Student: The target is a glyoxalase-like domain-containing protein from Actinomycetota: MARHDIEILHVDDDHGSLVDAVAVLASEGGGWMNVEPGVDDEHRVEPPGMFTWFTARGPKVPVGTFVPGSEREPASVGLSHGAGRDAGERLADAGVVAPADWAARQDHPKRGMVWEVHPQRVDAEAVVRLLLEGTIVLATVPTTGGWVATVHRPRR

The starting minibinder has 67 residues: VRRTPIESEEVYAALAFAEAVARALRAERSPLYFPITWRLLYEIHWLLRRAERRQERRARRRGGAPR

The predicted pose of the binder on its target:
Amino acid sequence: MARHDIEILHVDDDHGSLVDAVAVLASEGGGWMNVEPGVDDEHRVEPPGMFTWFTARGPKVPVGTFVPGSEREPASVGLSHGAGRDAGERLADAGVVAPADWAARQDHPKRGMVWEVHPQRVDAEAVVRLLLEGTIVLATVPTTGGWVATVHRPRR
Amino acid sequence: VRRTPIESEEVYAALAFAEAVARALRAERSPLYFPITWRLLYEIHWLLRRAERRQERRARRRGGAPR
Repeated sequence: MARHDIEILHVDDDHGSLVDAVAVLASEGGGWMNVEPGVDDEHRVEPPGMFTWFTARGPKVPVGTFVPGSEREPASVGLSHGAGRDAGERLADAGVVAPADWAARQDHPKRGMVWEVHPQRVDAEAVVRLLLEGTIVLATVPTTGGWVATVHRPRR
Repeated sequence: VRRTPIESEEVYAALAFAEAVARALRAERSPLYFPITWRLLYEIHWLLRRAERRQERRARRRGGAPR
């Protein structure tokens, strides 16, 4: 069973650490990154248990995800959210647009949004921008202006 | 930027499960690949945030940081 090096990053104005993390994951072809927007403790909602996977609404505090591709697998970018059917419209109204060369694979009011990206065409700045802006726009509770990311890198 | 390394056997066990499930769903080209896999990644994220809070409480006791 492979272990991961796991690191949590708290970021504010300087997003360079997240861009660097995405670039490293993309070049290595393993691991992943999650991002959530900062919220005050009163707005933090415990996740539902595994038994509510298919019936639970998505999270009020969205979680963005980047999974790098590999030689044979595309990369993936996702937004888990509780914004419901209006999510796409909210993104469009806010000017949050995925790059045209990303292939939409899921857009579901409860299960969220997923795009696939050619692994050789991953633009780390574009990924980070989509995740940071998307998680703010799709939040259904107030956010505090920062983000928390978890970075998973396979140990060699 | 604040960086916090995390070690958690609970997270490692969840990761192993998620990888096995994702691999099986991908190999069969299941339409459930994205819904299930991305829910598992979300659940792992929460386990990590819980582990971080435990680690921060321990560091406050050791470091004398504000309570």

Where do they meet?

Tutor: The binder's opening strand pairs with the target's strand from I6 to H10. Its first helix touches target H4, I6 and W32, while its second lies across the target's sheet, beside the segment from R44 to W53. All structures and binding effects here are computed, not measured.

Student: Binder V11, in the first helix, only grazes target I6. What does V11A do?

Tutor: It is predicted to boost binding and becomes the parent sequence, the base for further mutations. Alanine makes no lasting target contact, so the local contacts don't explain the gain.

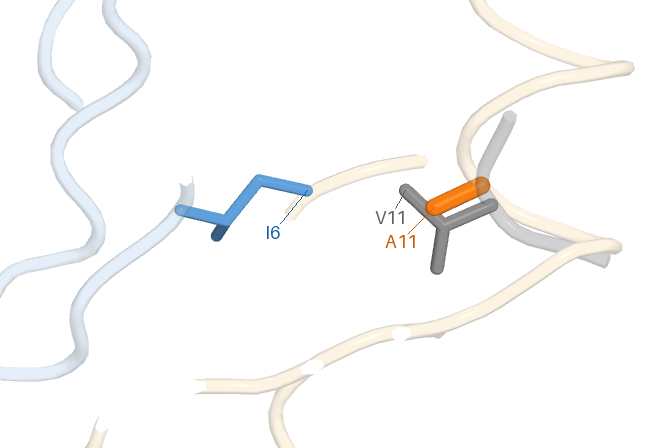
V11A beside target I6, with the old side chain gray, the new one orange and the target residue blue. Throughout, dashed lines are the polar contacts of just the one model drawn; a bond that most other predictions lack is treated as absent in the text.

Student: Binder R3 forms a salt bridge with target E7 and touches L9, while binder I6 pairs backbones with target I6 and touches I8. What about R3A+I6R?

Tutor: This mutant scores far below the parent sequence and cannot be placed reliably on the target. Losing a charge pair and a hydrophobic contact may undo the strand pairing, though neither mutation can be blamed alone.

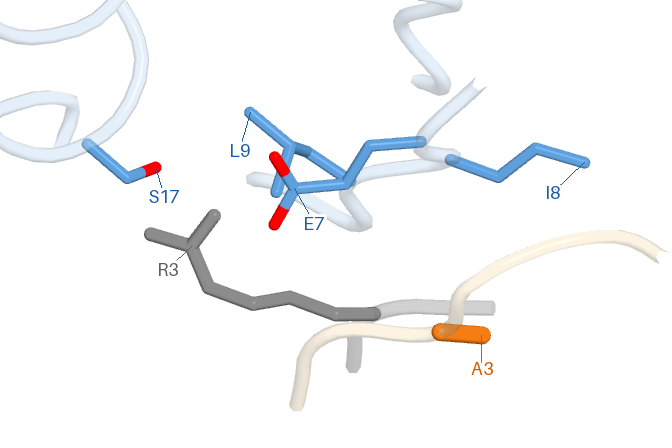
R3A with target E7, I8, L9 and S17.

Student: In the second helix, F34 rests on target R105, V114 and E116, and W46 on target E46 and P47. How does F34Y+W46L fare?

Tutor: It is expected to be a stronger binder, and both mutations are kept. Tyrosine hydrogen-bonds to target E116 and reaches S76, while leucine meets target V45 and P47. The added hydroxyl, the compact hydrophobic fit or both could help.

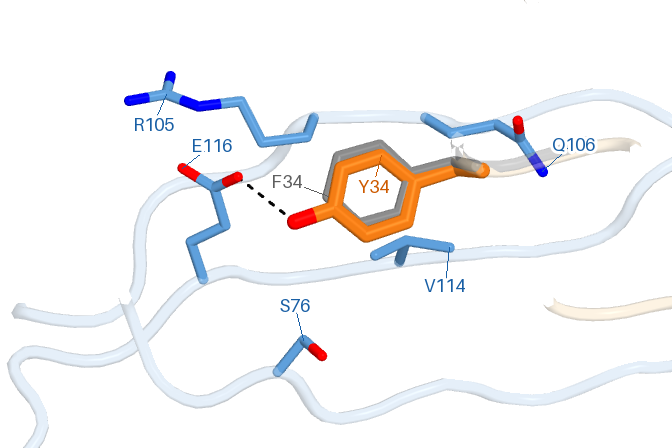
F34Y with target S76, R105, V114 and E116.

Student: Further along that helix, L48 leans on target I6 and T150. And L48A?

Tutor: It scores above the parent sequence and replaces it. Alanine only brushes target I6, I8 and T150, but binder R3 and I6 gain packing against the target's strand. A small side chain probably lets its neighbors settle closer.

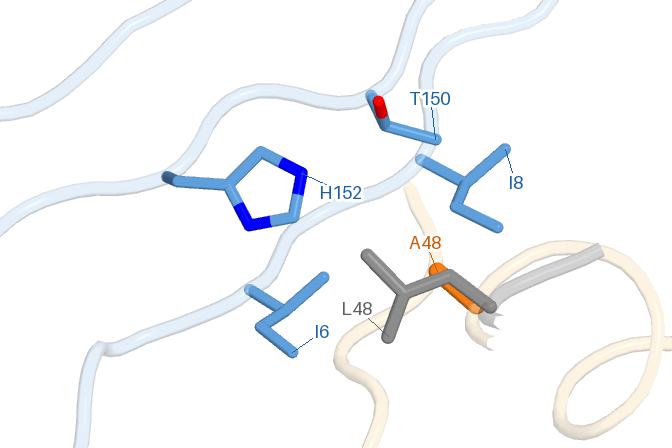
L48A with target I6, I8, T150 and H152.

Student: Binder H45 hydrogen-bonds to target E36 and T150, and binder R49 forms a salt bridge with that same E36. What follows from H45N+R49V?

Tutor: The pair is predicted to diminish binding and is dropped. Asparagine keeps the bond to target T150, and valine hardly reaches the target. Losing both contacts with target E36 at once may be the cost.

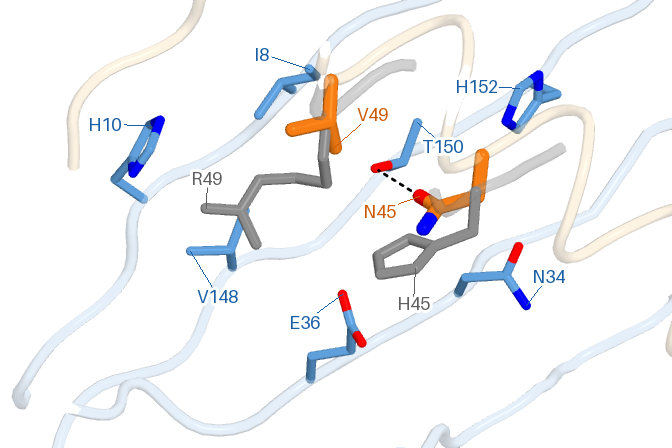
H45N+R49V with target N34, E36, V148 and T150.

Student: Binder A48 sits lightly against target I6, I8 and T150. What happens with A48F?

Tutor: The mutant is expected to be a much weaker binder, so alanine stays. Phenylalanine contacts target I6 and H152, but binder I6 loses its backbone bond to target I6. Bulk here seems to pry the paired chains apart.

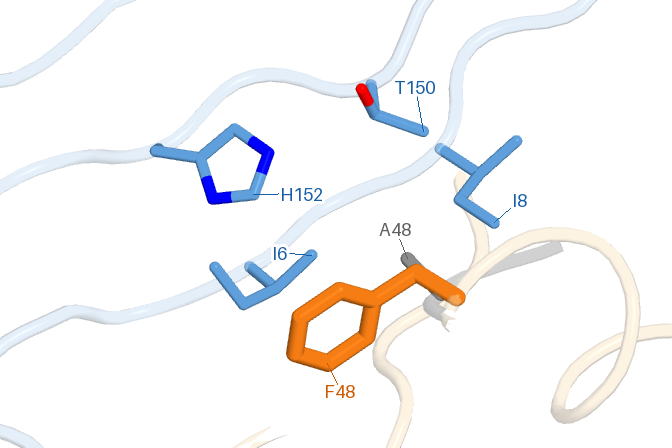
A48F with target I6, I8, T150 and H152.

Student: E43, in the second helix, touches target P48. Does reversing its charge with E43K matter?

Tutor: Predicted binding is essentially unchanged, and the parent sequence stands. Lysine lies against target W53 instead. Neither residue forms a salt bridge with the target, which may be why charge matters little.

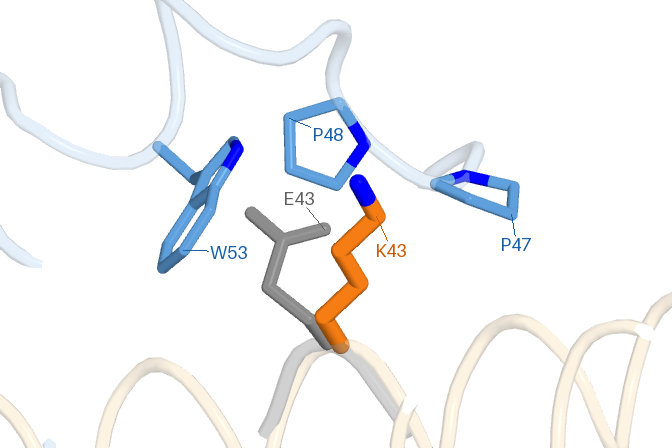
E43K with target P47, P48 and W53.

Student: Binder W38 covers target T65, V67, S76, G78 and V114, and binder L41 touches target W32. What of W38L+L41R?

Tutor: Together they are predicted to boost binding, and both carry forward. Leucine retains target T65 and G78, while arginine spans target W32, T65 and V67. The smaller residue may make room for arginine's long chain, but their effects aren't separated.

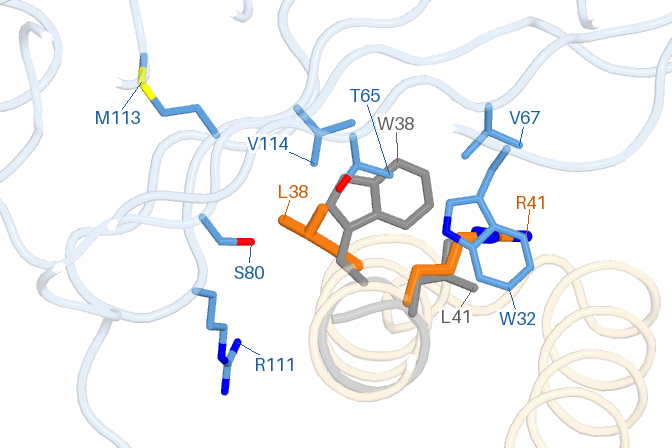
W38L+L41R with target W32, T65, V67 and V114.

Student: Binder L38 now sits on target T65 and G78, and binder L47 on target P47. How about L38E+L47F?

Tutor: It scores below the parent sequence and is set aside. Glutamate lies on target T65 and V114, and phenylalanine has no stable contact. Partly burying a charge without a partner is a plausible penalty, though the mutations come together.

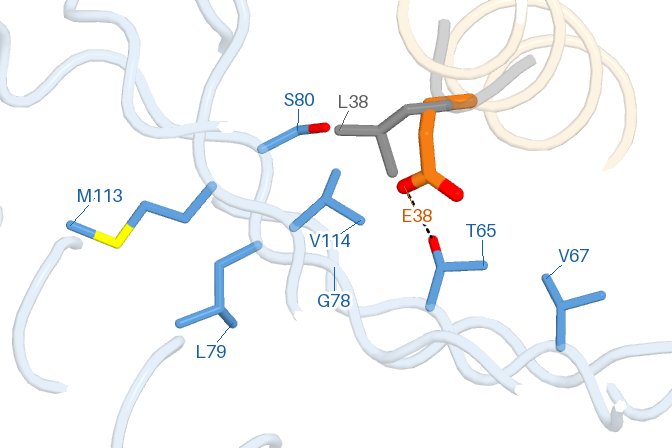
L38E with target T65, V67, G78 and V114.

Student: In the first helix, L15 contacts target H4 and W32, while binder E43 still touches target P48. And L15F+E43K?

Tutor: This mutant scores about level and isn't adopted. Phenylalanine adds target H152 and P154, while lysine only skims target P48 and W53. More contacts need not mean better predicted binding.

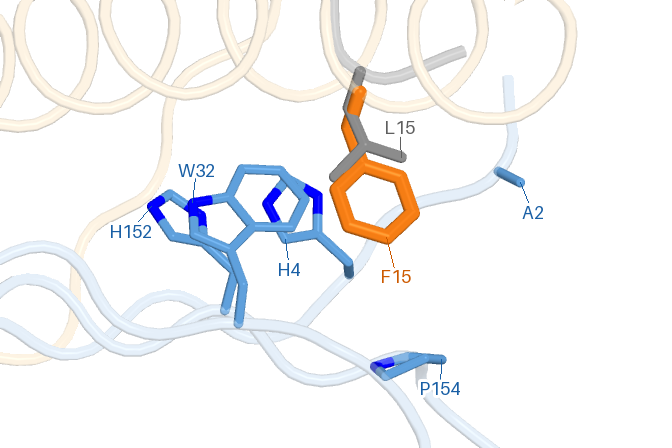
L15F with target H4, W32, H152 and P154.

Student: Binder Y12 touches target R3 and I6 and hydrogen-bonds to R155, and binder R49 pairs with target E36. What does Y12Q+R49L give?

Tutor: Little change in expected binding, so neither is kept. Glutamine bonds to the backbone of target H4, and leucine rests on target I8 and T150. These new contacts may offset the lost ones.

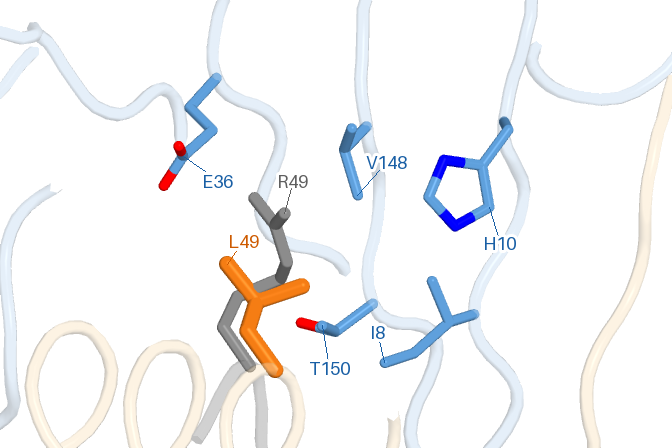
R49L with target I8, E36, V148 and T150.

Student: And R49N alone, replacing the arginine that contacts target E36 and V148?

Tutor: It roughly ties with the parent sequence, which stays. Asparagine touches target I8 and hydrogen-bonds to T150. The salt bridge appears dispensable, at least with binder H45 in place.

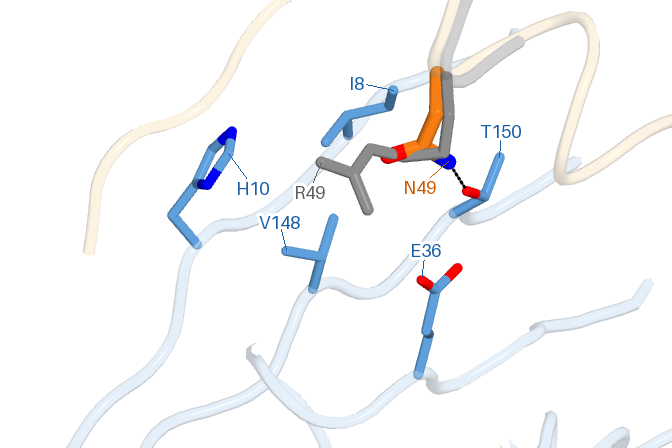
R49N with target I8, E36, V148 and T150.

Student: Binder Y34 hydrogen-bonds to target E116 and lies on S76, R105 and V114. How does Y34L compare?

Tutor: It is predicted to bind about as well, and tyrosine remains. Leucine keeps target R105 and V114 without the hydrogen bond. That suggests the bond is optional, and that W46L may have contributed to the earlier gain.

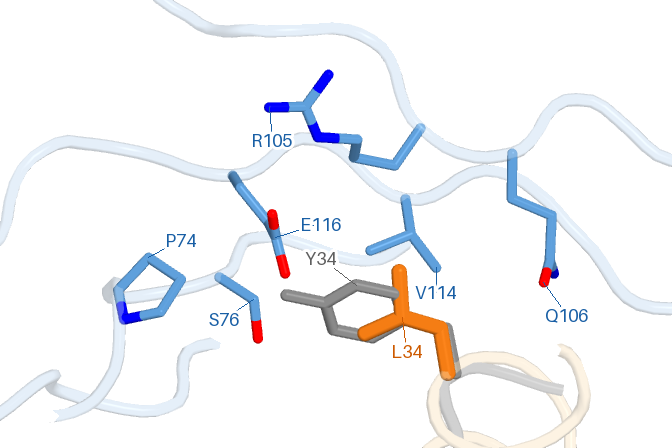
Y34L with target S76, R105, V114 and E116.

Student: At the binder's tip, V1 meets target L9, V11 and S17, while binder L47 meets target P47. What about V1L+L47F?

Tutor: The predictions show no real difference, so the parent sequence holds. Leucine keeps only target S17, and phenylalanine rests on target P47. Both positions seem to tolerate a larger hydrophobic residue, which points toward glutamate as the trouble in L38E+L47F.

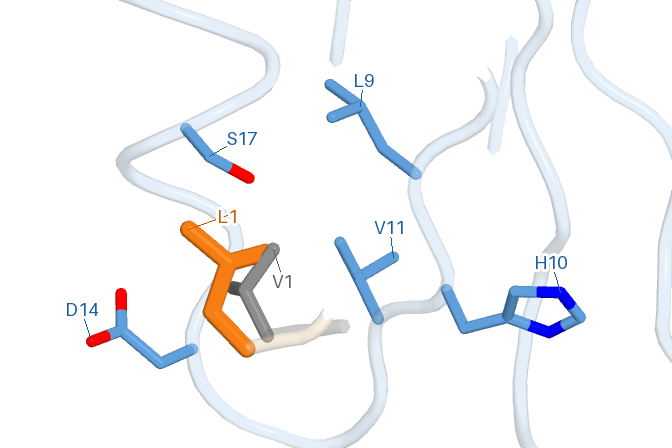
V1L with target L9, V11 and S17.

Student: Binder T4 pairs backbones with target I8, and binder H45 contacts target N34, E36, V63 and T150. What is the effect of T4H+H45T?

Tutor: It is expected to be a comparable binder and isn't carried forward. Histidine preserves the backbone bond, which needs no particular side chain. Threonine hydrogen-bonds to target N34 and H152, and binder Y42 picks up target E36, perhaps compensating.

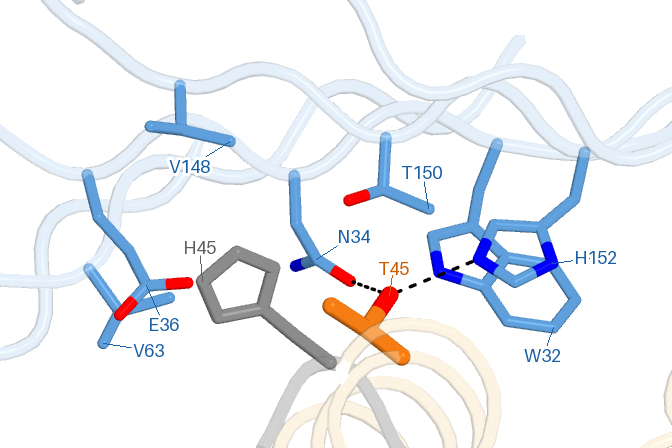
H45T with target N34, E36, T150 and H152.

Student: L40, in the second helix, lies against target W53. And L40F?

Tutor: It scores on a par with the parent sequence, so leucine stays. Phenylalanine touches the same tryptophan, and its ring apparently adds little.

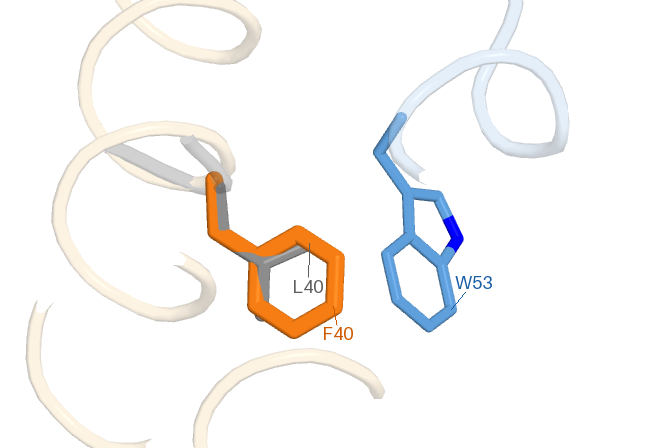
L40F with target W53.

Student: Which design comes out best overall?

Tutor: The one carrying V11A+F34Y+W38L+L41R+W46L+L48A, which is predicted to bind far better than the start, with a confidently modelled interface. Its sequence is: VRRTPIESEEAYAALAFAEAVARALRAERSPLYYPITLRLRYEIHLLARRAERRQERRARRRGGAPR

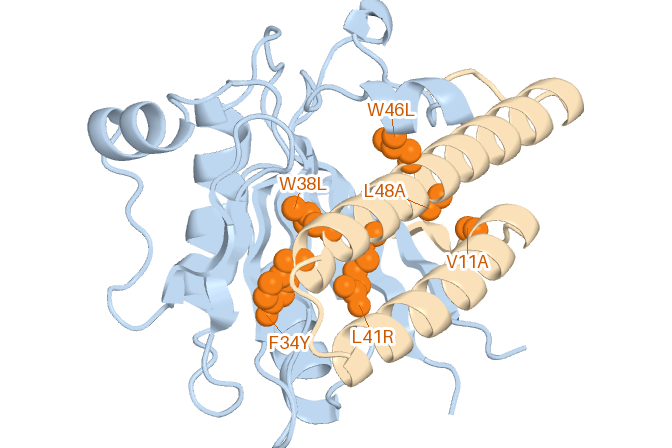
The final complex, with the target pale blue, the binder pale orange and the side chains that differ from the start as orange spheres.

Student: So what does this target want from a binder?

Tutor: The predictions favor backbone pairing through binder R2, T4 and I6, with arginine at position 3 facing target E7 and a hydrophobic residue at 6. They favor alanine at binder positions 11 and 48.

Along the binder's second helix, they favor tyrosine or leucine at 34, leucine at 38 together with arginine at 41 over the target's sheet, and leucine at 46 beside target P47, though 38, 41 and 46 improve only in paired mutations. A polar partner for target E36, such as binder H45, also seems useful. Binder positions 40, 43 and 49 accept some variety.

The changes to avoid are bulk at 48, replacing binder R3 and I6 together and, less certainly, putting an acid at 38 or leaving target E36 without a partner.